# Side-chain swaps in a nanobody against a RidA family protein

The target is a RidA family protein from Pseudoalteromonas prydzensis.

Target sequence: MSGITSEETTFEKQIDDIYSTIKKILADYNVGTDAIVKEVIFTTDIEKLKAFIPTRKAHFSDKYPSSSWVEVKRLWSKSHLLEVEVVVVLP

Starting nanobody, numbered sequentially along the chain: QVQLQESGGGLVQPGGSLRLSCAASGSISVLDAVGWYRQAPGKQRELVAAIGDSDDLVYADSVKGRFTISRDNAKNTVYLQMNSLKPEDTAVYYCTAATESRQVVYWGQGTQVTVSS

A model of the two together, with the target as the first chain:
Amino acid sequence: MSGITSEETTFEKQIDDIYSTIKKILADYNVGTDAIVKEVIFTTDIEKLKAFIPTRKAHFSDKYPSSSWVEVKRLWSKSHLLEVEVVVVLP
Amino acid sequence: QVQLQESGGGLVQPGGSLRLSCAASGSISVLDAVGWYRQAPGKQRELVAAIGDSDDLVYADSVKGRFTISRDNAKNTVYLQMNSLKPEDTAVYYCTAATESRQVVYWGQGTQVTVSS
């Protein structure tokens, strides 16, 4: 799955928008977030990403993918505060 | 396992102040983040303030300049000083902590803060 970004104005809203988009894509394949086996998050502010762990975790069930977090100078657009790329295993 | 217990909520007039405390059963200095979330009726839970494992502070824009988060690692306690309170700050406030694994998040039971004239 290609990297997902958001145009929302705050870091917290971008997190919720990104994972809502991921969940909509997963629903098209009749799976939930427990089908995600690997995640990579690129962010411009890793300390904010840490602060929002509870916000992000709320989007997952009791299964949580392996996740790697990388701080970058910027993403494609200056408005993008994070980008999430996932690997999904389908039945 | 970490248990979190909030205290200090209550009813306050606009412009008033409250100090929330969160006592943890384990060391908070080894967690990735500790902080406060809030949820107003009919709204999603949102971050208020957090302290990372490097002592970096994060505040929601709506509370910057009015709220101050701090911690006392010797007492395993996190504080939220809330000044210049507005009716919009009315919510249940939750203490939260996240472990280094990112797979575990702890939540307190919540304490009600009501700002009403």

All structures and changes in binding described here are computed predictions, and none has been confirmed by measurement.

## Mutant 1: Q103F

For the Q103F variant, predicted binding stays about the same. In the binder's CDR3, Gln103 rests against target Tyr64 and hydrogen-bonds through its backbone to target Lys57.

Phenylalanine keeps both contacts and also reaches target Arg56, Phe60, Pro65 and Ser67. Elsewhere, however, binder Leu47 loses its backbone hydrogen bond to target Glu12, so gains and losses may cancel. The starting nanobody remains the working design.

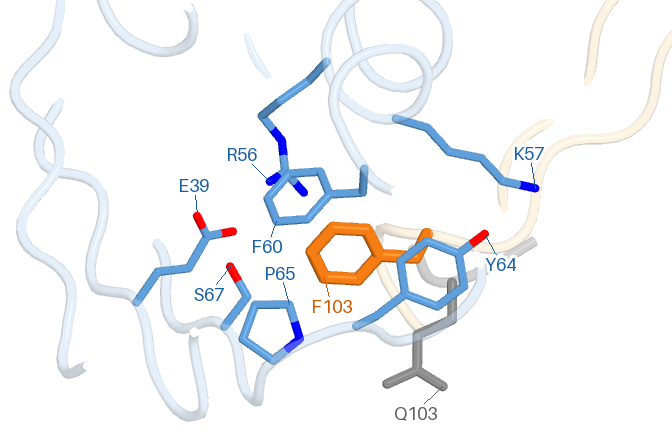
Q103F near target Arg56, Lys57, Phe60 and Tyr64, with the old side chain in gray, the new one in orange and target residues in blue. Throughout, dashed lines are the polar contacts of just the one model drawn; some don't hold up in repeat predictions, and the text doesn't count them.

## Mutant 2: D56R

The prediction flags D56R as a possible affinity gain. Binder Asp56, in CDR2, lies against target Glu47, putting negative charges close together. Arginine still touches Glu47 and forms a salt bridge with target Asp45, while binder Ser54 gains a hydrogen bond to Glu47.

Replacing repulsion with attraction at this acidic patch probably explains the benefit. D56R enters the working design.

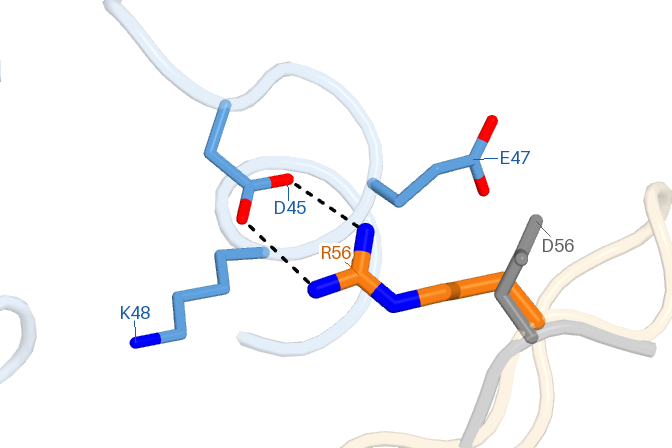
D56R beside target Asp45, Glu47 and Lys48.

## Mutant 3: R102K

R102K likely makes the modelled binder neither tighter nor looser than the working design. Arg102 in CDR3 hydrogen-bonds to the backbone of target Ser67 and leans on target Trp69. Lysine, also long and positively charged, does the same and adds a backbone hydrogen bond to target Tyr64. The two seem interchangeable, and Arg102 stays.

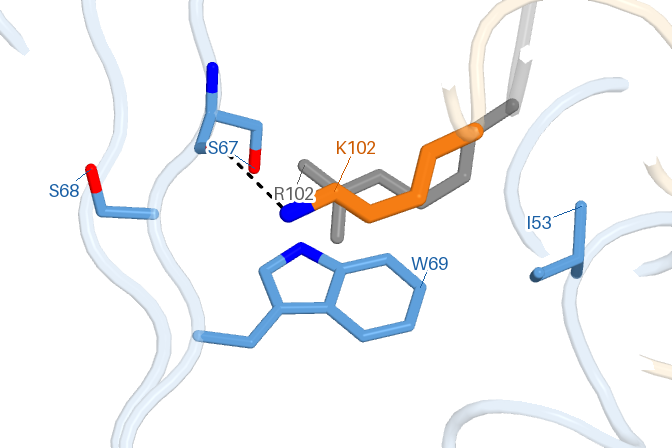
R102K with target Ile53, Ser67, Ser68 and Trp69.

## Mutant 4: V104W and V105Y

Together, V104W and V105Y appear to impair predicted binding. In CDR3, Val104 only grazes target Lys57, whereas Val105 sits against target Pro54 and Lys57. The new Trp104 reaches target Ala51, Ile53 and Pro54 and hydrogen-bonds to the Lys50 backbone, but Tyr105 finds no lasting partner.

The binder also shifts, losing the hydrogen bonds from its Tyr37 to target Thr55 and from its Leu47 to target Glu12. The added bulk may unseat the framework, though neither swap can be blamed alone. Both are dropped.

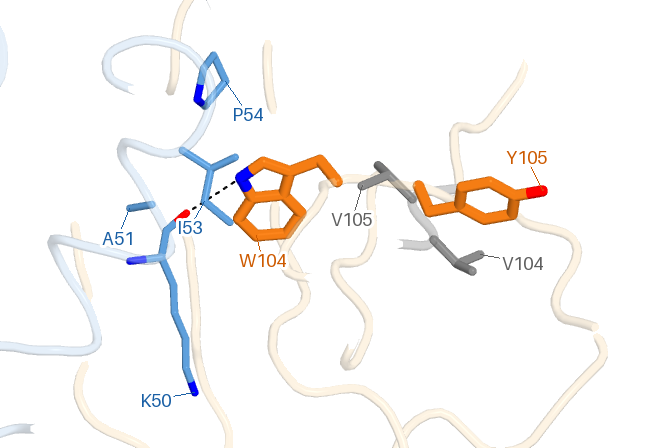
V104W and V105Y near target Lys50, Ala51, Ile53 and Pro54, with the old binder laid onto the new pose.

## Mutant 5: G52T

G52T is expected to strengthen the complex. Gly52 in CDR2 has no side chain and makes no stable contact with the target. Threonine hydrogen-bonds to target Glu47 and nestles against both Glu47 and Lys50, suggesting that a small polar group fills an unused space.

Farther away, binder Glu100 gains a salt bridge with target Arg56, while binder Arg102 lets go of target Ser67 and Trp69. G52T is carried forward alongside D56R.

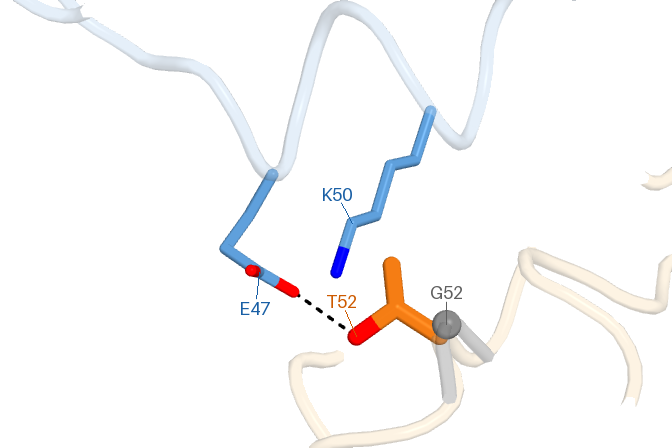
G52T next to target Glu47 and Lys50.

## Mutant 6: Q103N

Introducing Q103N leaves computed affinity essentially unchanged. The shorter asparagine retains the backbone hydrogen bond to target Lys57 and the contact with target Tyr64, but loses glutamine's hydrogen bond to the backbone of target Pro65. That bond seems to contribute little. The working design keeps Gln103.

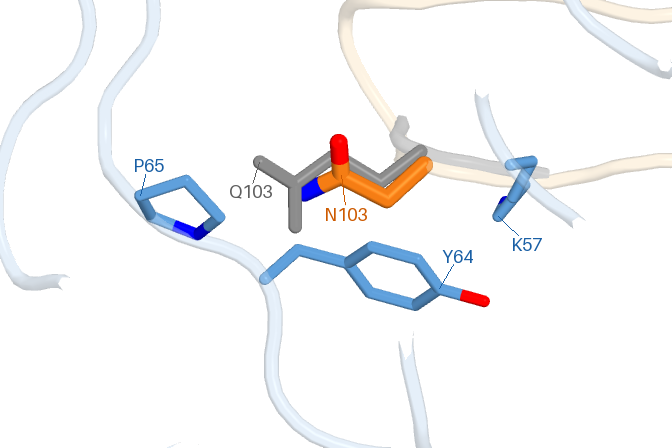
Q103N with target Lys57, Tyr64 and Pro65.

## Mutant 7: T52K

For the T52K variant, predicted binding deteriorates sharply. Binder Thr52 fits against target Glu47 and Lys50, but with lysine the binder cannot be placed reliably, so its new contacts are unknown. Although lysine could in principle pair with Glu47, it may be too long for this space and may repel Lys50. Thr52 is retained.

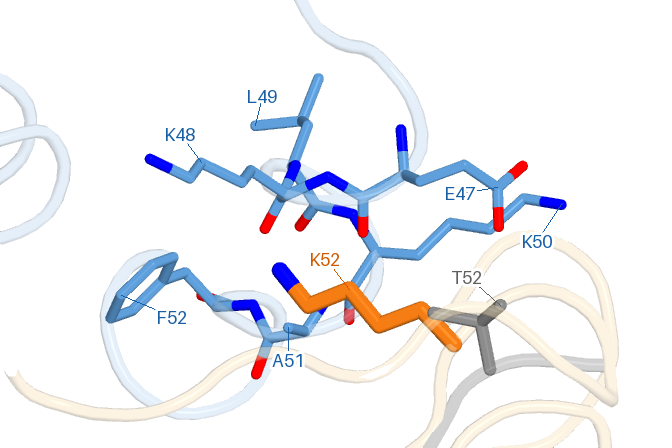
T52K laid onto the earlier design's pose, near target Glu47, Lys50 and Ala51.

## Mutant 8: A98Y

A98Y is flagged for a possible loss of modelled affinity. Ala98 in CDR3 tucks against target Ile53 and Pro54. Tyrosine keeps Ile53 but trades Pro54 for Lys57, and binder Glu100 loses its contacts with target Arg56 and Trp69. The large ring probably disturbs the way the loop meets the target helix, and Ala98 stays.

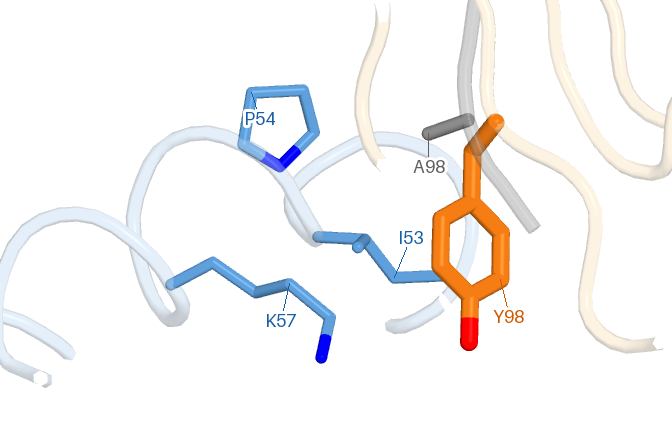
A98Y against target Ile53, Pro54 and Lys57.

## Mutant 9: V104Q

V104Q is predicted to bind about as tightly as the working design. Binder Val104 merely brushes target Lys57, and glutamine makes no persistent contact. With so little to lose and nothing gained, the change in polarity seems unimportant. The swap is set aside.

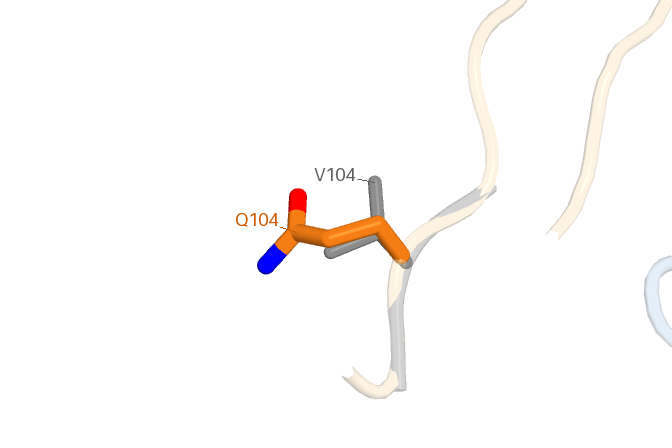
V104Q, with no target residue close enough to be drawn.

## Mutant 10: A50N

A50N appears to weaken binding in the prediction. Ala50 in CDR2 touches target Ala51. Asparagine preserves this contact and adds a hydrogen bond to the Ala51 backbone, while binder Asp32 loses contact with target Lys50.

Burying an amide means stripping away its water, and the new bond may not repay that cost in a tight space. The binder keeps Ala50.

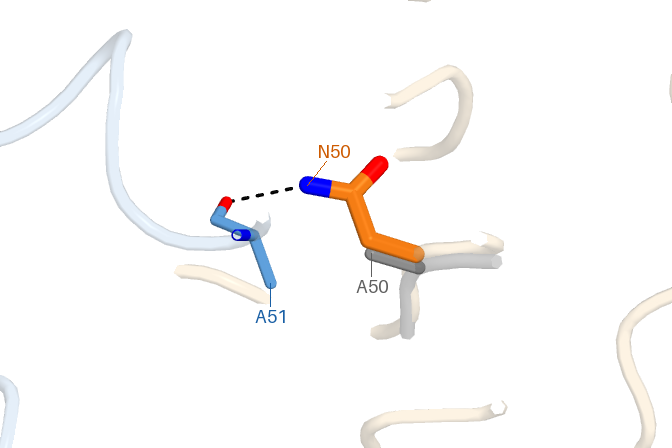
A50N facing target Ala51.

## Mutant 11: V58I and Q103N

The pair V58I and Q103N is expected to leave the complex about as stable as before. Val58 in CDR2 lies against target Lys48 and Ala51, and isoleucine extends that contact to Glu47. Binder Asn103 still engages target Lys57 and Tyr64 but lacks the bond to Pro65. Both swaps largely preserve the local chemistry, and neither is adopted.

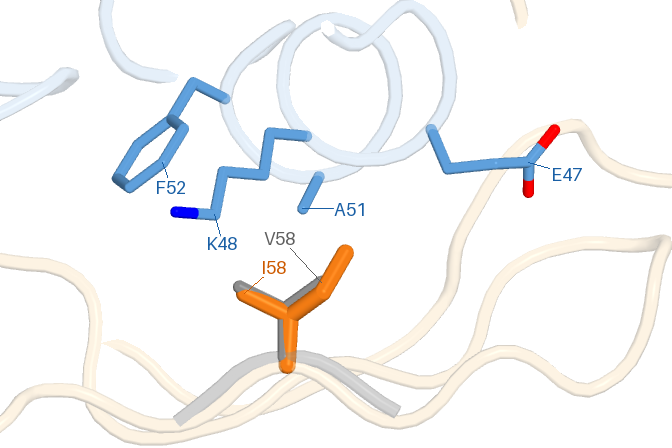
V58I among target Glu47, Lys48, Ala51 and Phe52.

## Mutant 12: L31F and S54N

Introducing L31F and S54N increases predicted affinity. Position 31 in CDR1 has no regular contact with the target as either leucine or phenylalanine. In CDR2, Asn54 maintains serine's hydrogen bond to target Glu47 and also presses against that residue. Binder Ala33 gains contact with target Lys50.

A closer fit around Glu47 is a plausible cause, but an indirect effect of Phe31 cannot be excluded because the swaps come together. Both join the working design.

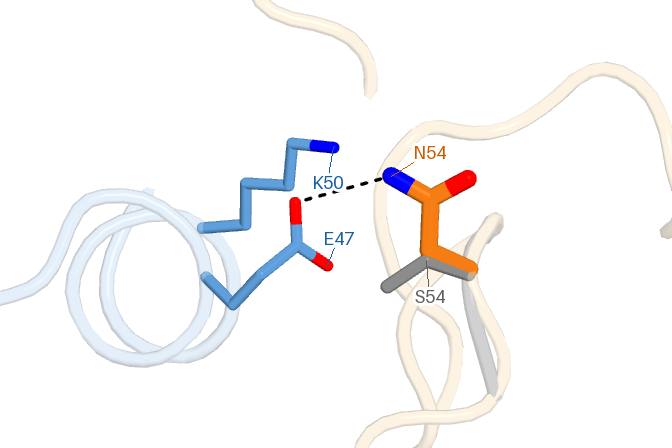
S54N beside target Glu47 and Lys50.

## Mutant 13: T52H

For the T52H variant, computed binding falls steeply. Binder Thr52 hydrogen-bonds to target Glu47 and touches Lys50, whereas histidine yields no trustworthy arrangement of the complex. Lysine and histidine differ chemically but are both larger than threonine, which points to limited room here. Thr52 stays.

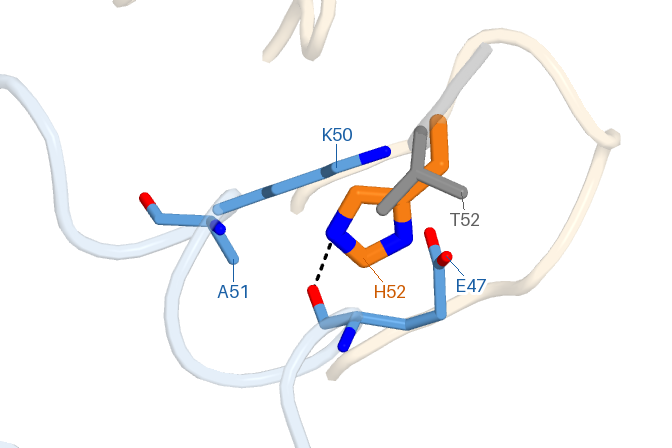
T52H laid onto the earlier design's pose, with target Glu47, Lys50 and Ala51.

## Mutant 14: E100I

The prediction marks E100I as probably neutral for affinity. Glu100 in CDR3 forms a salt bridge with target Arg56 and touches target Trp69. Isoleucine retains only the Trp69 contact. The salt bridge may be worth little, or hydrophobic contact may make up for it. Glu100 is kept.

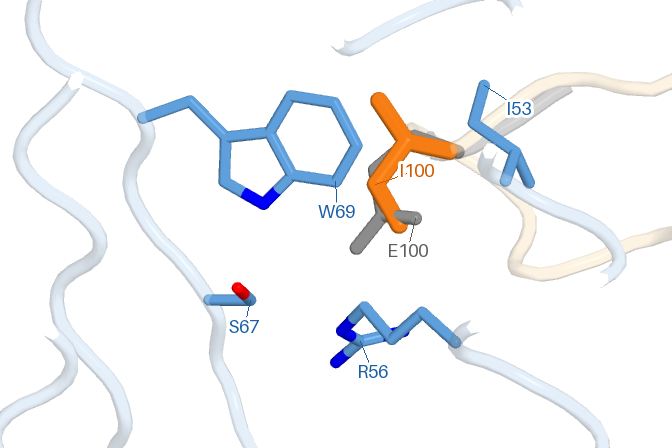
E100I near target Ile53, Arg56, Ser67 and Trp69.

## Mutant 15: Q103N

On the updated working design, Q103N likely makes the modelled binder neither tighter nor looser. Asparagine again contacts target Lys57 and Tyr64 without bonding to Pro65. Binder Glu100 gains a salt bridge to target Lys57, with no evident net benefit. Gln103 remains.

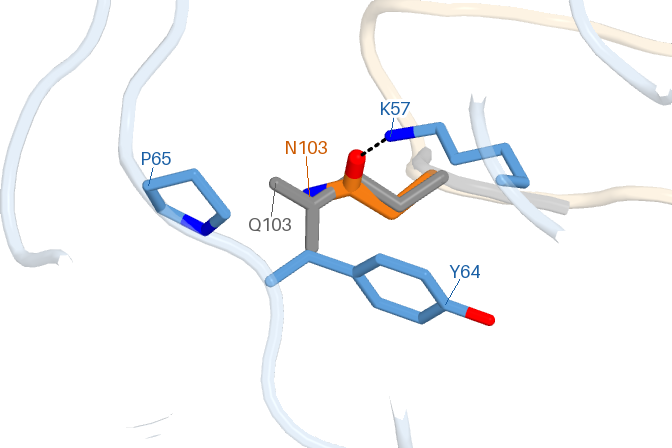
Q103N alongside target Lys57, Tyr64 and Pro65.

## Mutant 16: V58I

Alone, V58I appears to have little effect on predicted binding. Valine and isoleucine both rest on target Lys48 and Ala51, so the extra carbon seems to fit without adding anything useful. The binder keeps Val58.

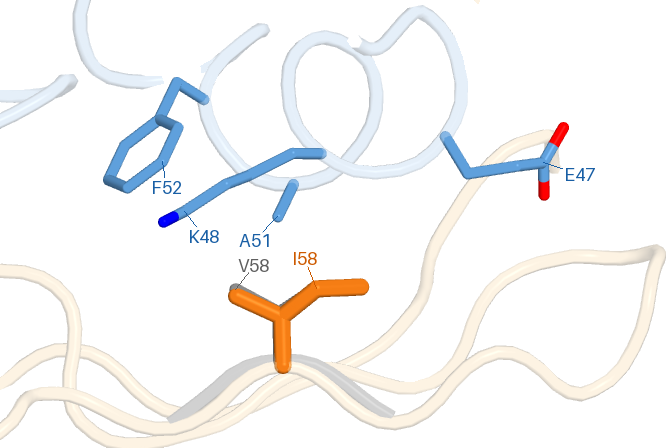
V58I with target Glu47, Lys48, Ala51 and Phe52.

## Mutant 17: V105L

V105L is expected to leave the strength of the complex much the same. Binder Val105 touches target Ile53, Pro54 and Lys57, and leucine keeps Pro54 and Lys57. Binder Ala98 loses its contact with Pro54, while binder Glu100 gains a salt bridge to Lys57. These small changes may balance out, and the swap is not carried forward.

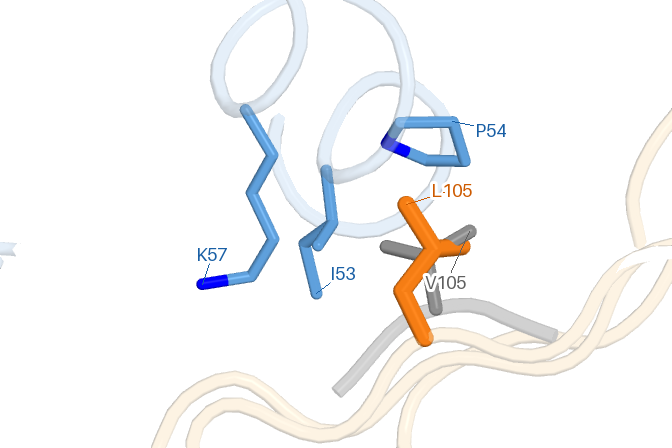
V105L against target Ile53, Pro54 and Lys57.

## The final design: L31F, G52T, S54N and D56R

Mutant 12 is the best design overall, and its predicted binding is far better than that of the starting nanobody.

Final sequence: QVQLQESGGGLVQPGGSLRLSCAASGSISVFDAVGWYRQAPGKQRELVAAITDNDRLVYADSVKGRFTISRDNAKNTVYLQMNSLKPEDTAVYYCTAATESRQVVYWGQGTQVTVSS

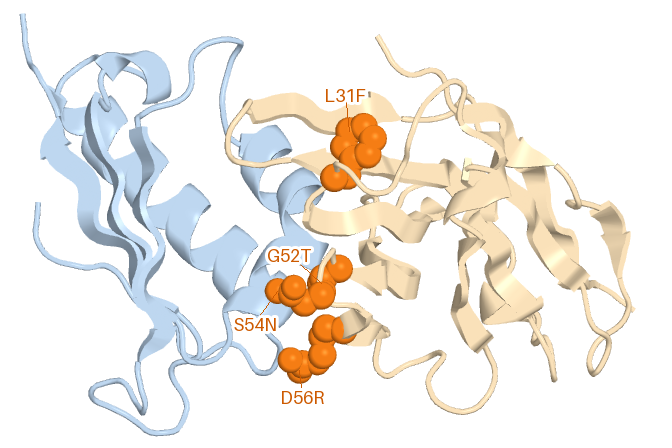
The whole final complex, with the target in pale blue, the binder in pale orange and the side chains changed by L31F, G52T, S54N and D56R as orange spheres.

## What this target wants from a binder

The predictions favor a CDR2 that complements target Asp45, Glu47 and Lys50. That means arginine rather than aspartate at binder position 56 and a compact, hydrogen-bonding threonine at 52. Binder Asn54 also meets Glu47, although it is only assessed together with Phe31.

Along the target's helical stretch from Ala51 to Lys57, the models favor alanine at binder positions 50 and 98 and accept medium aliphatic side chains at 58 and 105. Framework residues Tyr37, Leu47 and Trp107 contact this stretch too, but are never varied. Binder positions 100, 102, 103 and 104 tolerate the single swaps tried, with no predicted gain.

The predictions argue most strongly against large side chains at binder position 52. They also disfavor asparagine at 50, tyrosine at 98 and the aromatic pair at 104 and 105. Added contacts seem to help only when they suit the local charge and fit the available space.